This note follows a computed series of changes to a three-helix-or-more minibinder of 89 residues, aimed at a PemK/MazF family toxin from Photorhabdus. Toxins of this family are generally known as RNA-cutting enzymes.

Target sequence: MAQQHKTIRFTPLATIGSIVWCRFPESVGMPGPKSRPALVIAVSPTDHAVIVVYGTSQKTHQIYPGEFLIQTTDIDFELTGLAYDTKFNLNNEVKLFYDSNWFEVAPAWRALPIPVTPRMGTLPASYYDAARRAAAHLKK

Starting binder sequence: MEKKLTKEKREGYSLVLPLFLVFIVGRGQKDTKKIEDFAKEMNKLLKSKDEEELTEKELKKELKKIAKKTGLKISDDDIDSLVYNVFNQ

Here is the predicted structure of the unmutated complex.
């Protein structure tokens, strides 16, 4: 039988600015061994795919060009669905089909309602300038 | 049934649109004026119409016109990404 029949397509497709629970690849074409936060920076409705960048809670005191930080102490942090200070690295994007090969249902570590899709939350508007500044470094 | 834009979504997108354009086209795009002009025209379009007057098909058509008017090189895939996000936030 075709292998794609065992894959769960997540609907609806995520939107730009969504934070999603992603098996972010560490090797080309291979889902990562553990899920982590990723930020949706573009979407492909035709392919049922999203373009995402990596989020990490490691070394958040070091913010390199192309990165921006979200902090647990920020007033709108709860909109993100994150549990820790997290930085996103805009330098390394990847396009992934929005399905169970590449994504998992978001963790239930936040309060109700219990997630039923990979979407954890959204990038709050208070971070748009930081994201824009990080994106500007990609060209310098 | 057929999705239409709400006033609340339109107002939210006036703050987000320049960010989306930075993510979609600005990587490798050197002409920030064209990006800003496109964003201004798109914001004007979104603020000037109510939900009943603008469908996904109509928005795509208008964004193609704005791209031509401003000279911004934007692919059909990037336009589809923008249209999807406008209608599905």
């Amino acid at each position: 039988m075709a292998q794609q029949h065992k894959t769960i397509r997540f609907t609806p497709l995520a939107t730009i600015g969504s934070i999603v629970w992603c098996r972010f690849p560490e090797s080309v074409g291979m889902p990562g061994p553990k899920s982590r936060p990723a930020l949706v920076i573009a979407v492909s409705p035709t392919d049922h795919a999203v373009i995402v960048v990596y989020g990490t809670s490691q070394k958040t005191h070091q913010i390199y060009p192309g990165e921006f930080l979200i902090q647990t102490t920020d007033i709108d942090f709860e909109l993100t669905g994150l549990a820790y200070d997290t930085k996103f690295n805009l330098n390394n994007e990847v396009k992934l089909f929005y399905d169970s090969n590449w994504f998992e249902v978001a963790p239930a570590w936040r309060a109700l309602p219990i997630p039923v899709t990979p979407r954890m939350g959204t990038l709050p508007a208070s971070y748009y300038d930081a994201a824009r500044r990080a994106a500007a470094h990609l060209k310098k | 049934m057929e999705k239409k834009l709400t006033k609340e979504k339109r107002e939210g997108y006036s703050l987000v649109l320049p960010l989306f354009l930075v993510f979609i086209v600005g990587r490798g795009q050197k002409d920030t004026k064209k990006i800003e002009d496109f964003a201004k025209e798109m914001n004007k379009l979104l603020k000037s119409k109510d939900e009943e007057e603008l469908t996904e098909k109509e928005l795509k058509k208008e964004l193609k016109k704005i791209a031509k008017k401003t000279g911004l090189k934007i692919s059909d895939d990037d336009i589809d990404s923008l249209v999807y996000n406008v209608f599905n936030q």

No laboratory affinity measurement underlies what follows: the structures and the binding outcomes alike are computed predictions.

The starting design lies against the target mainly through its first and last helices. On helix 1, the binder's Leu19 packs against the target's Tyr128, Val22 against Arg132, and Phe23 against Ile16 and Ile41, while Arg27 forms a salt bridge with Glu93. On helix 4, the side chains of Ser81, Tyr84 and Asn85 hydrogen-bond to the backbone of the target's Val43, Leu13 and Ile16 respectively. Tyr84 also packs on Leu13, Val43 and Pro45. The site is thus largely nonpolar, with charged residues at its edge.

Each trial alters the parent sequence, meaning the best design so far. A change is carried forward only if the trial is predicted to improve on that parent.

### Trial 1: positions 23 and 30

The changes are tyrosine in place of Phe23 and arginine in place of Lys30. In the parent sequence, Phe23 packs on the target's Ile16 and Ile41, while Lys30 has no steady contact. The result is a predicted loss, so the parent stays. Arg30 now hydrogen-bonds to the backbone of the target's Leu138 and Lys139, but the binder shifts, Tyr23 has no steady contact and Arg27 loses its salt bridge with Glu93. The tyrosine hydroxyl may sit poorly in a nonpolar patch, though the two changes are not separated.

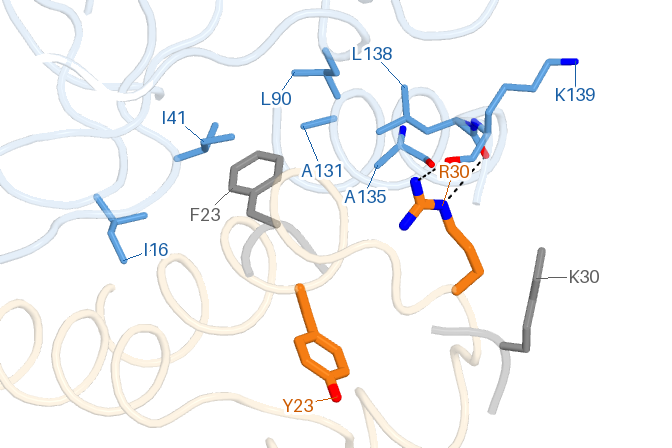
Close-up of tyrosine in place of Phe23 and arginine in place of Lys30, with old side chains gray, new ones orange and target residues blue, including Ile16, Ile41, Leu138 and Lys139. The close-ups each come from a single predicted structure, whose polar contacts are dashed; the text follows the consensus of the predictions, so the two can differ.

### Trial 2: positions 9 and 26

Alanine replaces both Lys9 and Gly26. Both positions are on helix 1, and neither original residue has a steady target contact. Together the changes bring a predicted gain, and both are carried forward. Ala26 now packs on the target's Leu90, and Arg27 adds packing on Ile41; Ala9 still touches nothing. The small nonpolar methyl group at position 26 plausibly helps, but the pair is tested only together.

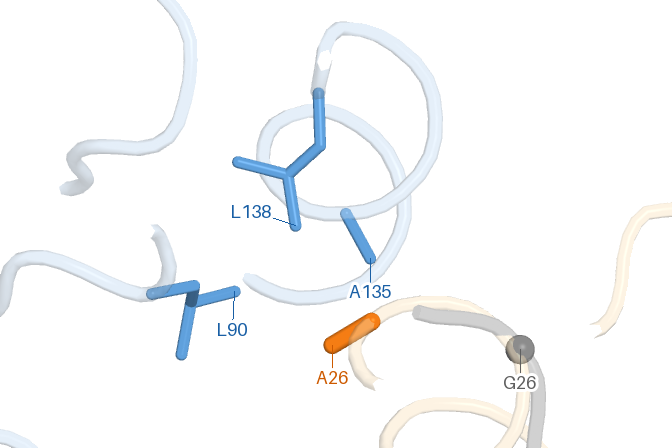
Close-up of alanine in place of Gly26, with the old binder laid onto the new pose and the target's Leu90, Ala135 and Leu138 drawn.

### Trial 3: positions 23 and 26

This trial puts tryptophan in place of Phe23 and glutamate in place of Ala26. Phe23 packs on the target's Ile16, Leu39 and Ile41 in the parent sequence; Ala26 packs on Leu90. The double change is predicted to diminish binding by a large margin, and the parent is kept. Trp23 packs on Ala42 and Ile51 instead, and Arg27 loses its salt bridge with Glu93. Glu26 lies close to that same Glu93, where repulsion between like charges probably contributes.

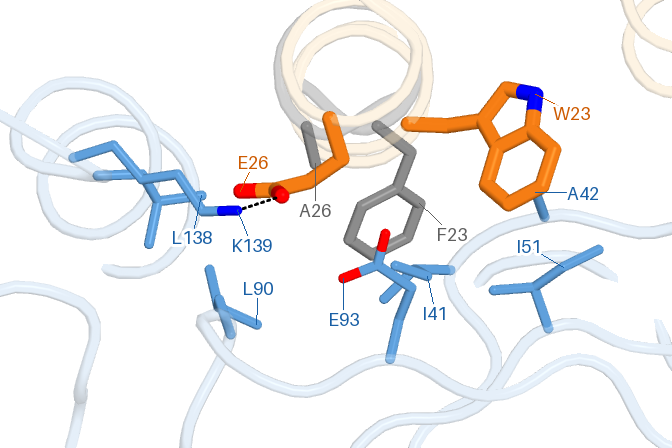
Close-up of tryptophan in place of Phe23 and glutamate in place of Ala26, with the old binder laid onto the new pose and target residues including Ile41, Ala42, Ile51, Leu90 and Glu93.

### Trial 4: position 18

Threonine in place of Pro18 is the only change. The proline, on helix 1, just grazes the target's Tyr128. A large predicted gain follows, and Thr18 joins the parent sequence. Thr18 packs on Tyr128, as does the neighboring Leu15. Proline is generally a poor fit within a helix, so threonine may help both by suiting the helix and by meeting the tyrosine.

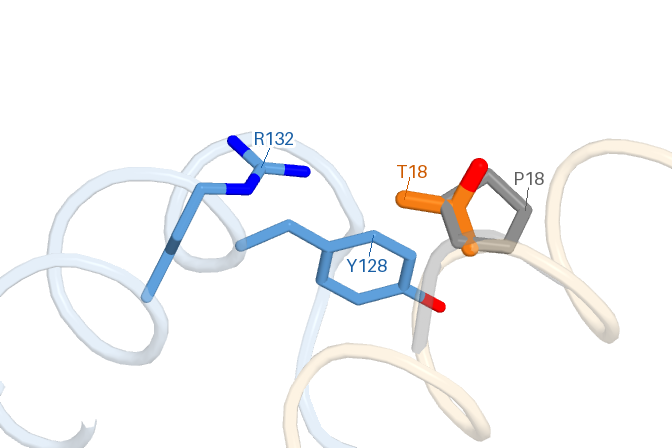
Close-up of threonine in place of Pro18, with the target's Tyr128 and Arg132 drawn.

### Trial 5: positions 19 and 84

Methionine takes the place of Leu19, and valine that of Tyr84. Leu19 packs on the target's Ile16 and Tyr128; Tyr84 packs on Leu13, Val43 and Pro45 and hydrogen-bonds to the backbone of Leu13. Binding is predicted to fall, leaving the parent unchanged. Met19 keeps both contacts and adds Gly17, whereas Val84 only brushes Thr15. The smaller valine, with no hydroxyl, is the likelier source of the loss, although Ala26 also gives up its packing on Leu90 and Ala135.

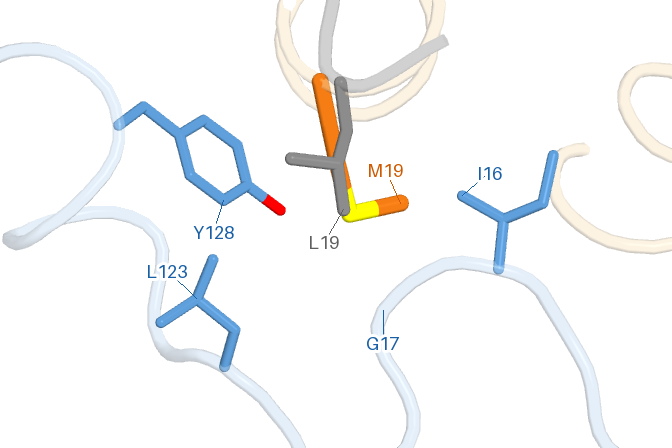
Close-up of methionine in place of Leu19, with the target's Ile16, Gly17, Leu123 and Tyr128 drawn.

### Trial 6: positions 20 and 23

Here asparagine replaces Phe20 and glutamate replaces Phe23. Both phenylalanines pack on the target's Ile16, and Phe23 also reaches Leu39 and Ile41. The prediction is a large loss; neither change is kept. The binder shifts, Asn20 packs on Tyr128 and Glu23 on Arg132, and Leu19 loses Ile16 and Tyr128. Replacing two aromatic rings with polar and charged groups probably weakens the nonpolar core of the interface.

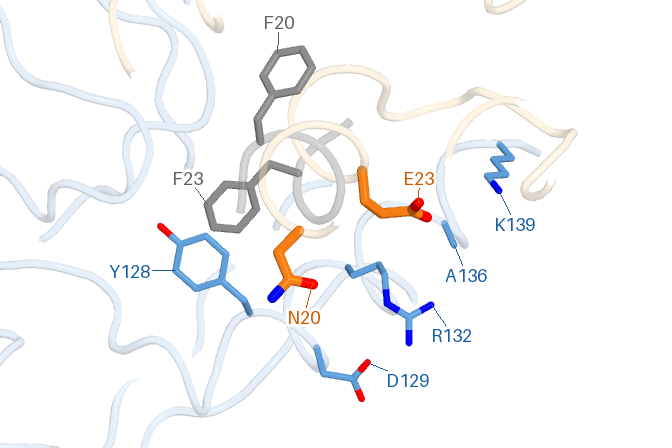
Close-up of asparagine in place of Phe20 and glutamate in place of Phe23, with the old binder laid onto the new pose and target residues including Tyr128, Arg132 and Ala136.

### Trial 7: positions 18 and 23

The changes are alanine in place of Thr18 and methionine in place of Phe23. Thr18 packs on the target's Tyr128, and Phe23 on Ile16, Leu39 and Ile41. Together they are predicted to diminish binding, so Thr18 and Phe23 remain. Both new residues keep the contacts of the old ones, but Ala26 loses Leu90 and Ala135, and Ser81 trades packing on Val43 for Ile16. Methionine lacks the aromatic ring, which may matter; the contacts do not settle which change costs more.

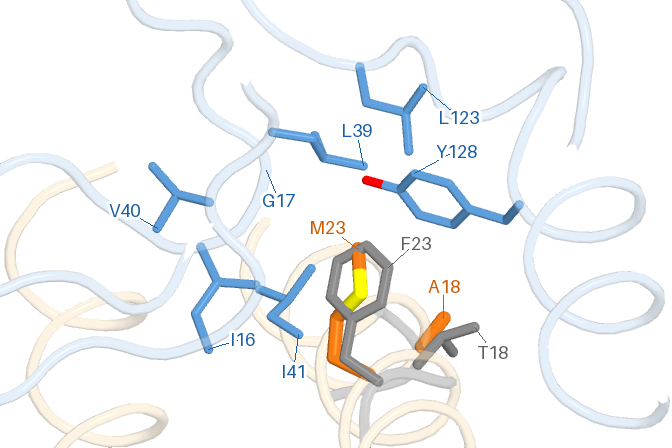
Close-up of alanine in place of Thr18 and methionine in place of Phe23, with target residues including Ile16, Leu39, Ile41 and Tyr128.

### Trial 8: positions 26 and 81

Asparagine stands in place of Ala26 and glutamine in place of Ser81. Ala26 packs on the target's Leu90 and Ala135; Ser81 packs on Val43 and hydrogen-bonds to its backbone. Predicted binding drops by a large margin, and the parent goes on unaltered. Asn26 gains hydrogen bonds to Glu93 and to the backbone of Leu90, and Gln81 keeps the bond to Val43 but not the packing. The binder also shifts. The added polar contacts seemingly do not repay the lost fit of two small residues.

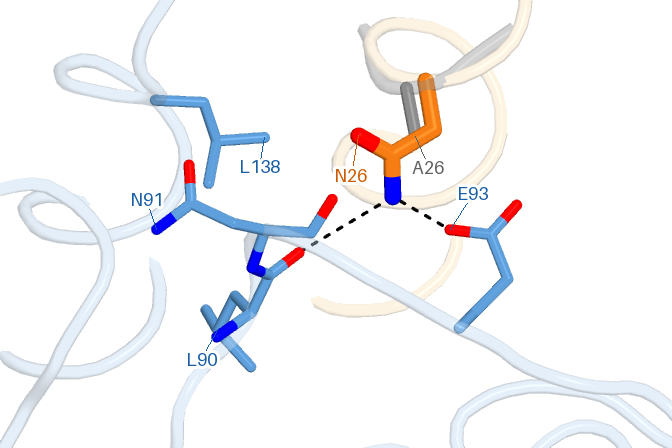
Close-up of asparagine in place of Ala26, with the old binder laid onto the new pose and the target's Leu90, Asn91, Glu93 and Leu138 drawn.

### Trial 9: positions 85 and 89

Serine goes in for Asn85 and asparagine for Gln89, near the binder's C-terminal end. Asn85 packs on the target's Thr15 and Ile16 and hydrogen-bonds to the backbone of Ile16; Gln89 has no steady contact. This pair yields a predicted gain and enters the parent sequence. Ser85 preserves all of Asn85's contacts, Asn89 only grazes Thr15, and Tyr84 adds packing on Thr15. These modest differences do not clearly explain the gain or divide it between the changes.

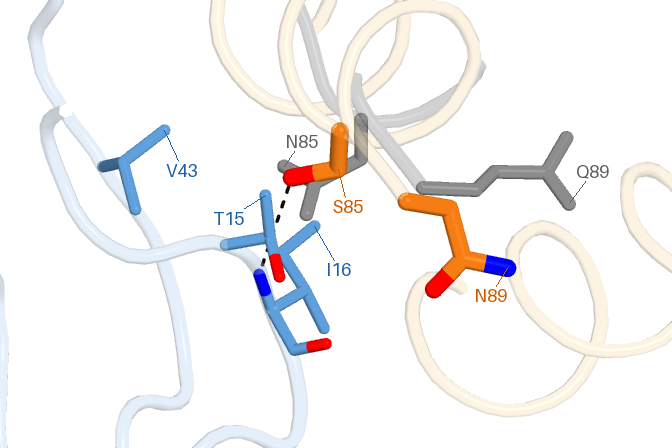
Close-up of serine in place of Asn85 and asparagine in place of Gln89, with the target's Thr15, Ile16 and Val43 drawn.

### Trial 10: position 23

Tyrosine in place of Phe23 is now tried alone. The phenylalanine packs on the target's Ile16, Leu39 and Ile41. A predicted loss results, and Phe23 is retained. Tyr23 keeps Ile41 but exchanges Ile16 and Leu39 for Ala42 and Ile51; Leu19 also loses Tyr128, and Phe20 loses Ile16. The extra hydroxyl is the only chemical difference, and it probably suits this nonpolar surface less well.

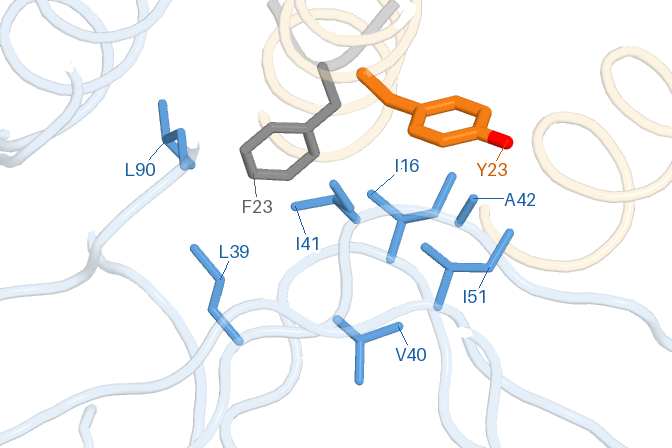
Close-up of tyrosine in place of Phe23, with target residues including Ile16, Leu39, Ile41, Ala42 and Ile51.

### Trial 11: positions 19 and 25

Threonine replaces Leu19, and glutamine replaces Val25. Leu19 packs on the target's Ile16 and Tyr128, Val25 on Ala135. The two changes bring a large predicted loss and are dropped. Thr19 still packs on Ile16 and hydrogen-bonds to Tyr128, while Gln25 still packs on Ala135. Elsewhere, Phe23 loses Ile16 and Ala26 loses Leu90. Both replacements are more polar than the originals, a likely handicap on this side of helix 1.

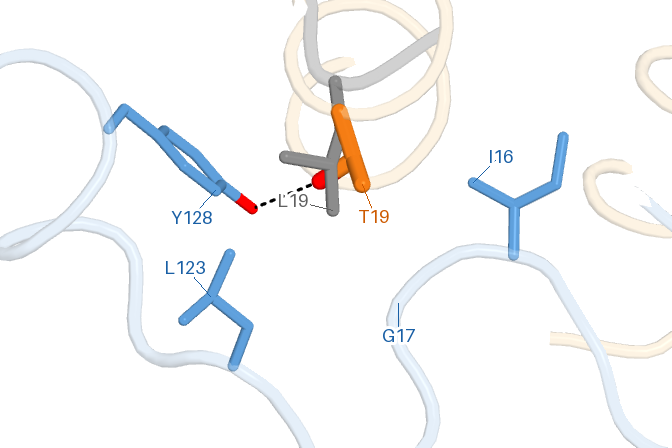
Close-up of threonine in place of Leu19, with the target's Ile16, Gly17, Leu123 and Tyr128 drawn.

### Trial 12: position 84

Leucine in place of Tyr84 is the single change. The tyrosine packs on the target's Leu13, Thr15, Val43 and Pro45, and its side chain hydrogen-bonds to the backbone of Leu13. Binding is predicted to weaken, and the parent keeps Tyr84. Leu84 holds on to Leu13 and Val43 only. Leucine is nonpolar but has neither ring nor hydroxyl, which plausibly accounts for the loss, even though Asp77 gains a hydrogen bond to Ser44.

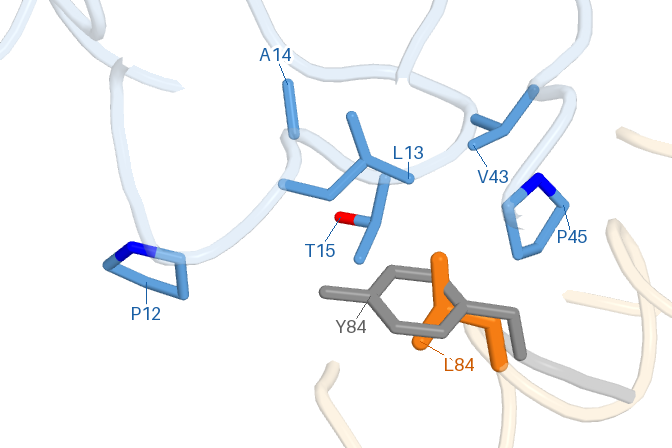
Close-up of leucine in place of Tyr84, with the target's Pro12, Leu13, Ala14, Thr15, Val43 and Pro45 drawn.

### Trial 13: positions 20 and 22

Leucine is placed at Phe20 and isoleucine at Val22. Phe20 packs on the target's Ile16, and Val22 on Ala131 and Arg132. Taken together, the changes are predicted to diminish binding, so neither is adopted. Ile22 keeps its contacts and adds Tyr128, but Leu20 scarcely reaches Ile16, and Ser81 no longer packs on Val43. The loss of the larger aromatic side chain at position 20 may outweigh the extra packing at 22.

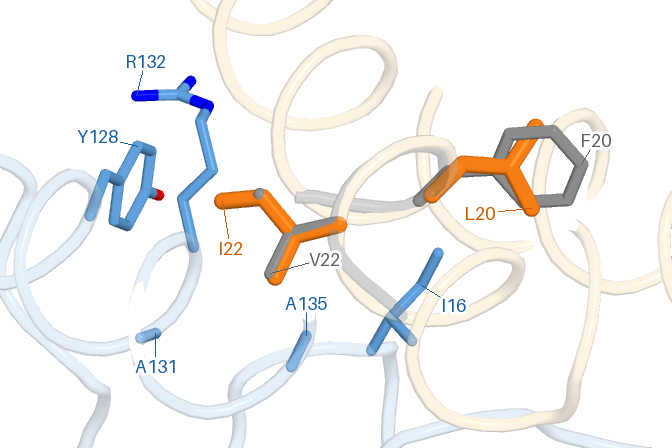
Close-up of leucine in place of Phe20 and isoleucine in place of Val22, with target residues including Ile16, Tyr128, Ala131 and Arg132.

### Trial 14: positions 27 and 82

This trial has lysine in place of Arg27 and methionine in place of Leu82. Arg27 packs on the target's Ile41 and Glu93 and forms a salt bridge with Glu93; Leu82 only skims Ile16. The outcome is a predicted loss, and the parent sequence stands. Lys27 makes no steady contact, and Met82 is no closer than Leu82. Lysine keeps the positive charge but lacks arginine's broader charged group, a plausible reason for losing the salt bridge.

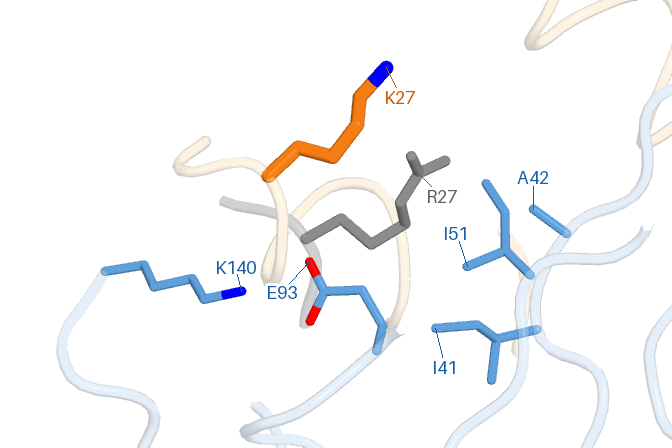
Close-up of lysine in place of Arg27, with the target's Ile41, Ala42, Ile51, Glu93 and Lys140 drawn.

### Trial 15: position 23

Tryptophan in place of Phe23 is tested by itself. The parent's phenylalanine packs on the target's Ile16, Leu39 and Ile41. The change is predicted to diminish binding greatly, and it is not kept. Trp23 packs on Ile41, Ala42, Ile51 and Glu93, but Ala26 loses Leu90 and Arg27 loses Ile41. The larger ring system probably does not fit where phenylalanine does, despite finding plenty of surface to touch.

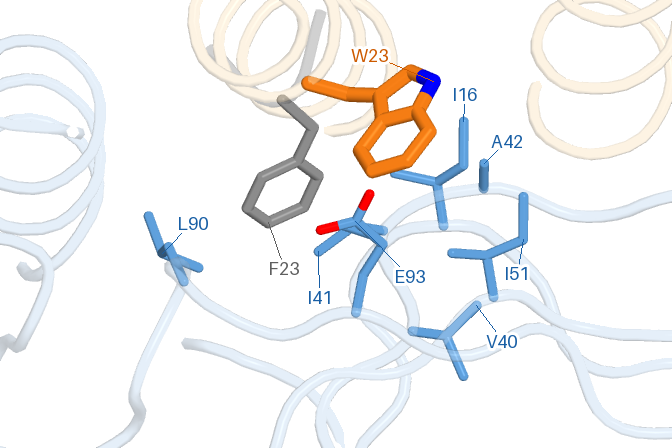
Close-up of tryptophan in place of Phe23, with target residues including Ile16, Ile41, Ala42, Ile51 and Glu93.

### Trial 16: positions 23 and 84

Lysine replaces Phe23 and tryptophan replaces Tyr84. Phe23 has its packing on the target's Ile16, Leu39 and Ile41; Tyr84 packs on Leu13, Thr15, Val43 and Pro45 and hydrogen-bonds to the backbone of Leu13. A large predicted loss rules the pair out. Lys23 forms a salt bridge with Glu93, and Trp84 keeps most of the packing but not the hydrogen bond. A charge in place of a nonpolar ring is a likely cost, though the shares of the two changes remain unknown.

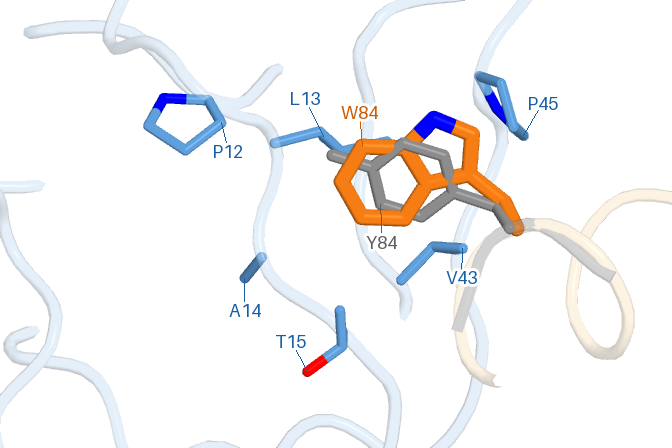
Close-up of tryptophan in place of Tyr84, with the target's Pro12, Leu13, Ala14, Thr15, Val43 and Pro45 drawn.

### Trial 17: positions 23 and 26

Threonine comes in for Phe23 and leucine for Ala26. Phe23 packs on the target's Ile16, Leu39 and Ile41, and Ala26 on Leu90 and Ala135. Predicted binding falls steeply, and both original residues stay. Thr23 has only a hydrogen bond to the backbone of Ile41, while Leu26 packs on Leu138 instead of its former partners. Threonine is probably too small to replace the phenylalanine ring; leucine's part cannot be judged separately.

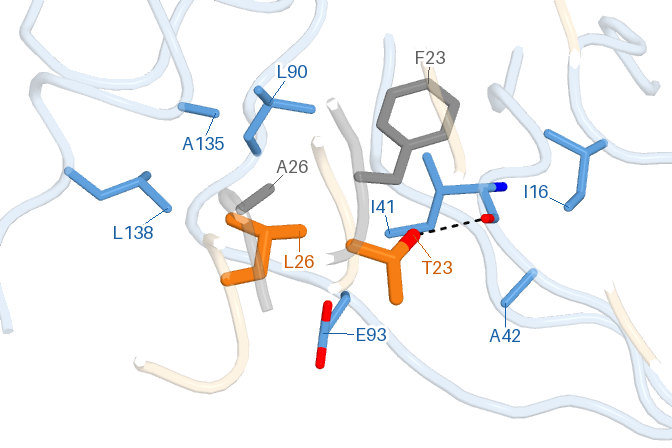
Close-up of threonine in place of Phe23 and leucine in place of Ala26, with target residues including Ile16, Ile41, Leu90, Ala135 and Leu138.

### Trial 18: positions 19 and 81

The changes are isoleucine in place of Leu19 and asparagine in place of Ser81. Leu19 packs on the target's Ile16 and Tyr128; Ser81 packs on Val43 and hydrogen-bonds to its backbone. The computed result is a large loss, and the parent is unchanged. Ile19 swaps Tyr128 for Leu123. Asn81 keeps its hydrogen bond and adds packing on Ile16 and Ala42, yet Tyr84 loses Val43 and Ala26 loses Leu90. Isoleucine's different shape may explain the lost Tyr128 contact, but not the whole drop.

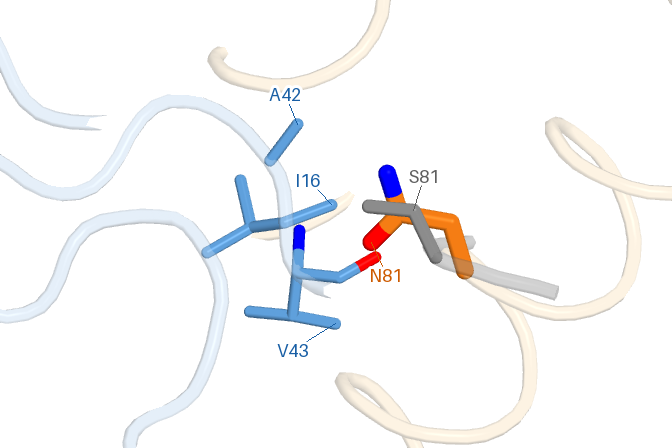
Close-up of asparagine in place of Ser81, with the target's Ile16, Ala42 and Val43 drawn.

### Trial 19: positions 30 and 85

Isoleucine replaces Lys30, and tryptophan replaces Ser85. Lys30 barely meets the target's Ala135 and Leu138; Ser85 packs on Thr15 and Ile16 and hydrogen-bonds to the backbone of Ile16. Together they are predicted to diminish binding by a large margin, so the parent is retained. Ile30 has no steady contact, and Trp85 packs only on Thr15. Leu19 and Phe20 also lose Ile16. Tryptophan's bulk probably suits this close contact poorly, and it cannot restore the serine's hydrogen bond.

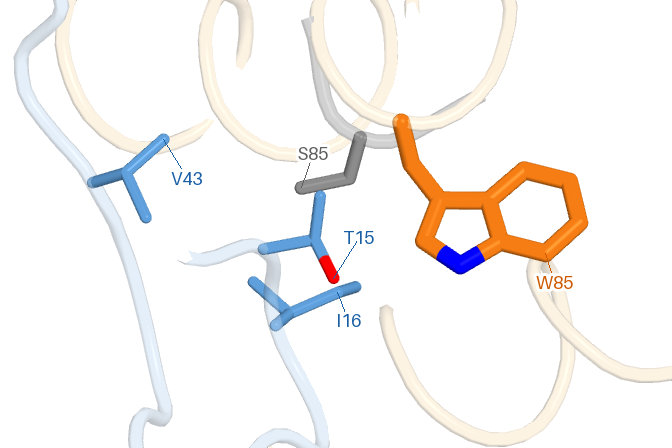
Close-up of tryptophan in place of Ser85, with the target's Thr15, Ile16 and Val43 drawn.

### The final design

The best design is the parent sequence established in trial 9. It carries Ala9, Thr18, Ala26, Ser85 and Asn89, and its predicted gain over the starting design is large.

Final binder sequence: MEKKLTKEAREGYSLVLTLFLVFIVARGQKDTKKIEDFAKEMNKLLKSKDEEELTEKELKKELKKIAKKTGLKISDDDIDSLVYSVFNN

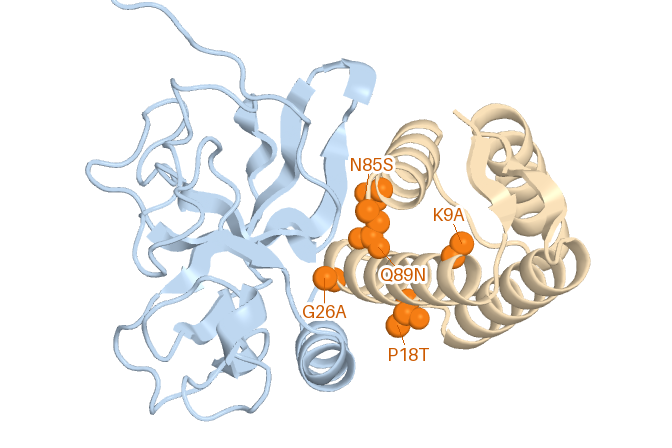
The whole final complex, with the target pale blue, the binder pale orange and the side chains that differ from the start shown as orange spheres.

### What this target wants from a binder

The predictions favor a nonpolar face on helix 1, set against the target's Ile16, Ile41 and Tyr128. Position 23 is the best tested: phenylalanine is preferred, and tyrosine and tryptophan each lose when tried alone. Methionine, threonine, lysine and glutamate also lose, but always alongside another change. Leucine at 19 and phenylalanine at 20 look worth keeping, with the same reservation.

At position 18, threonine is clearly favored over proline. At 26, alanine is the best residue seen, near the target's Leu90 and Ala135; glutamate, asparagine and leucine all appear in losing pairs. Arginine at 27 suits the target's Glu93, and lysine, tested with a second change, does not hold that contact.

On helix 4, tyrosine at 84 combines packing with a hydrogen bond to the backbone of the target's Leu13, and leucine alone does worse. Small serines at 81 and 85 suit the target's Val43 and Ile16, while larger replacements there occur only in losing pairs.

The predictions advise against placing charge or extra bulk in the nonpolar center, and against negative charge near Glu93. They also caution that a new hydrogen bond, salt bridge or packing contact is no assurance of a gain if it disturbs the neighboring fit.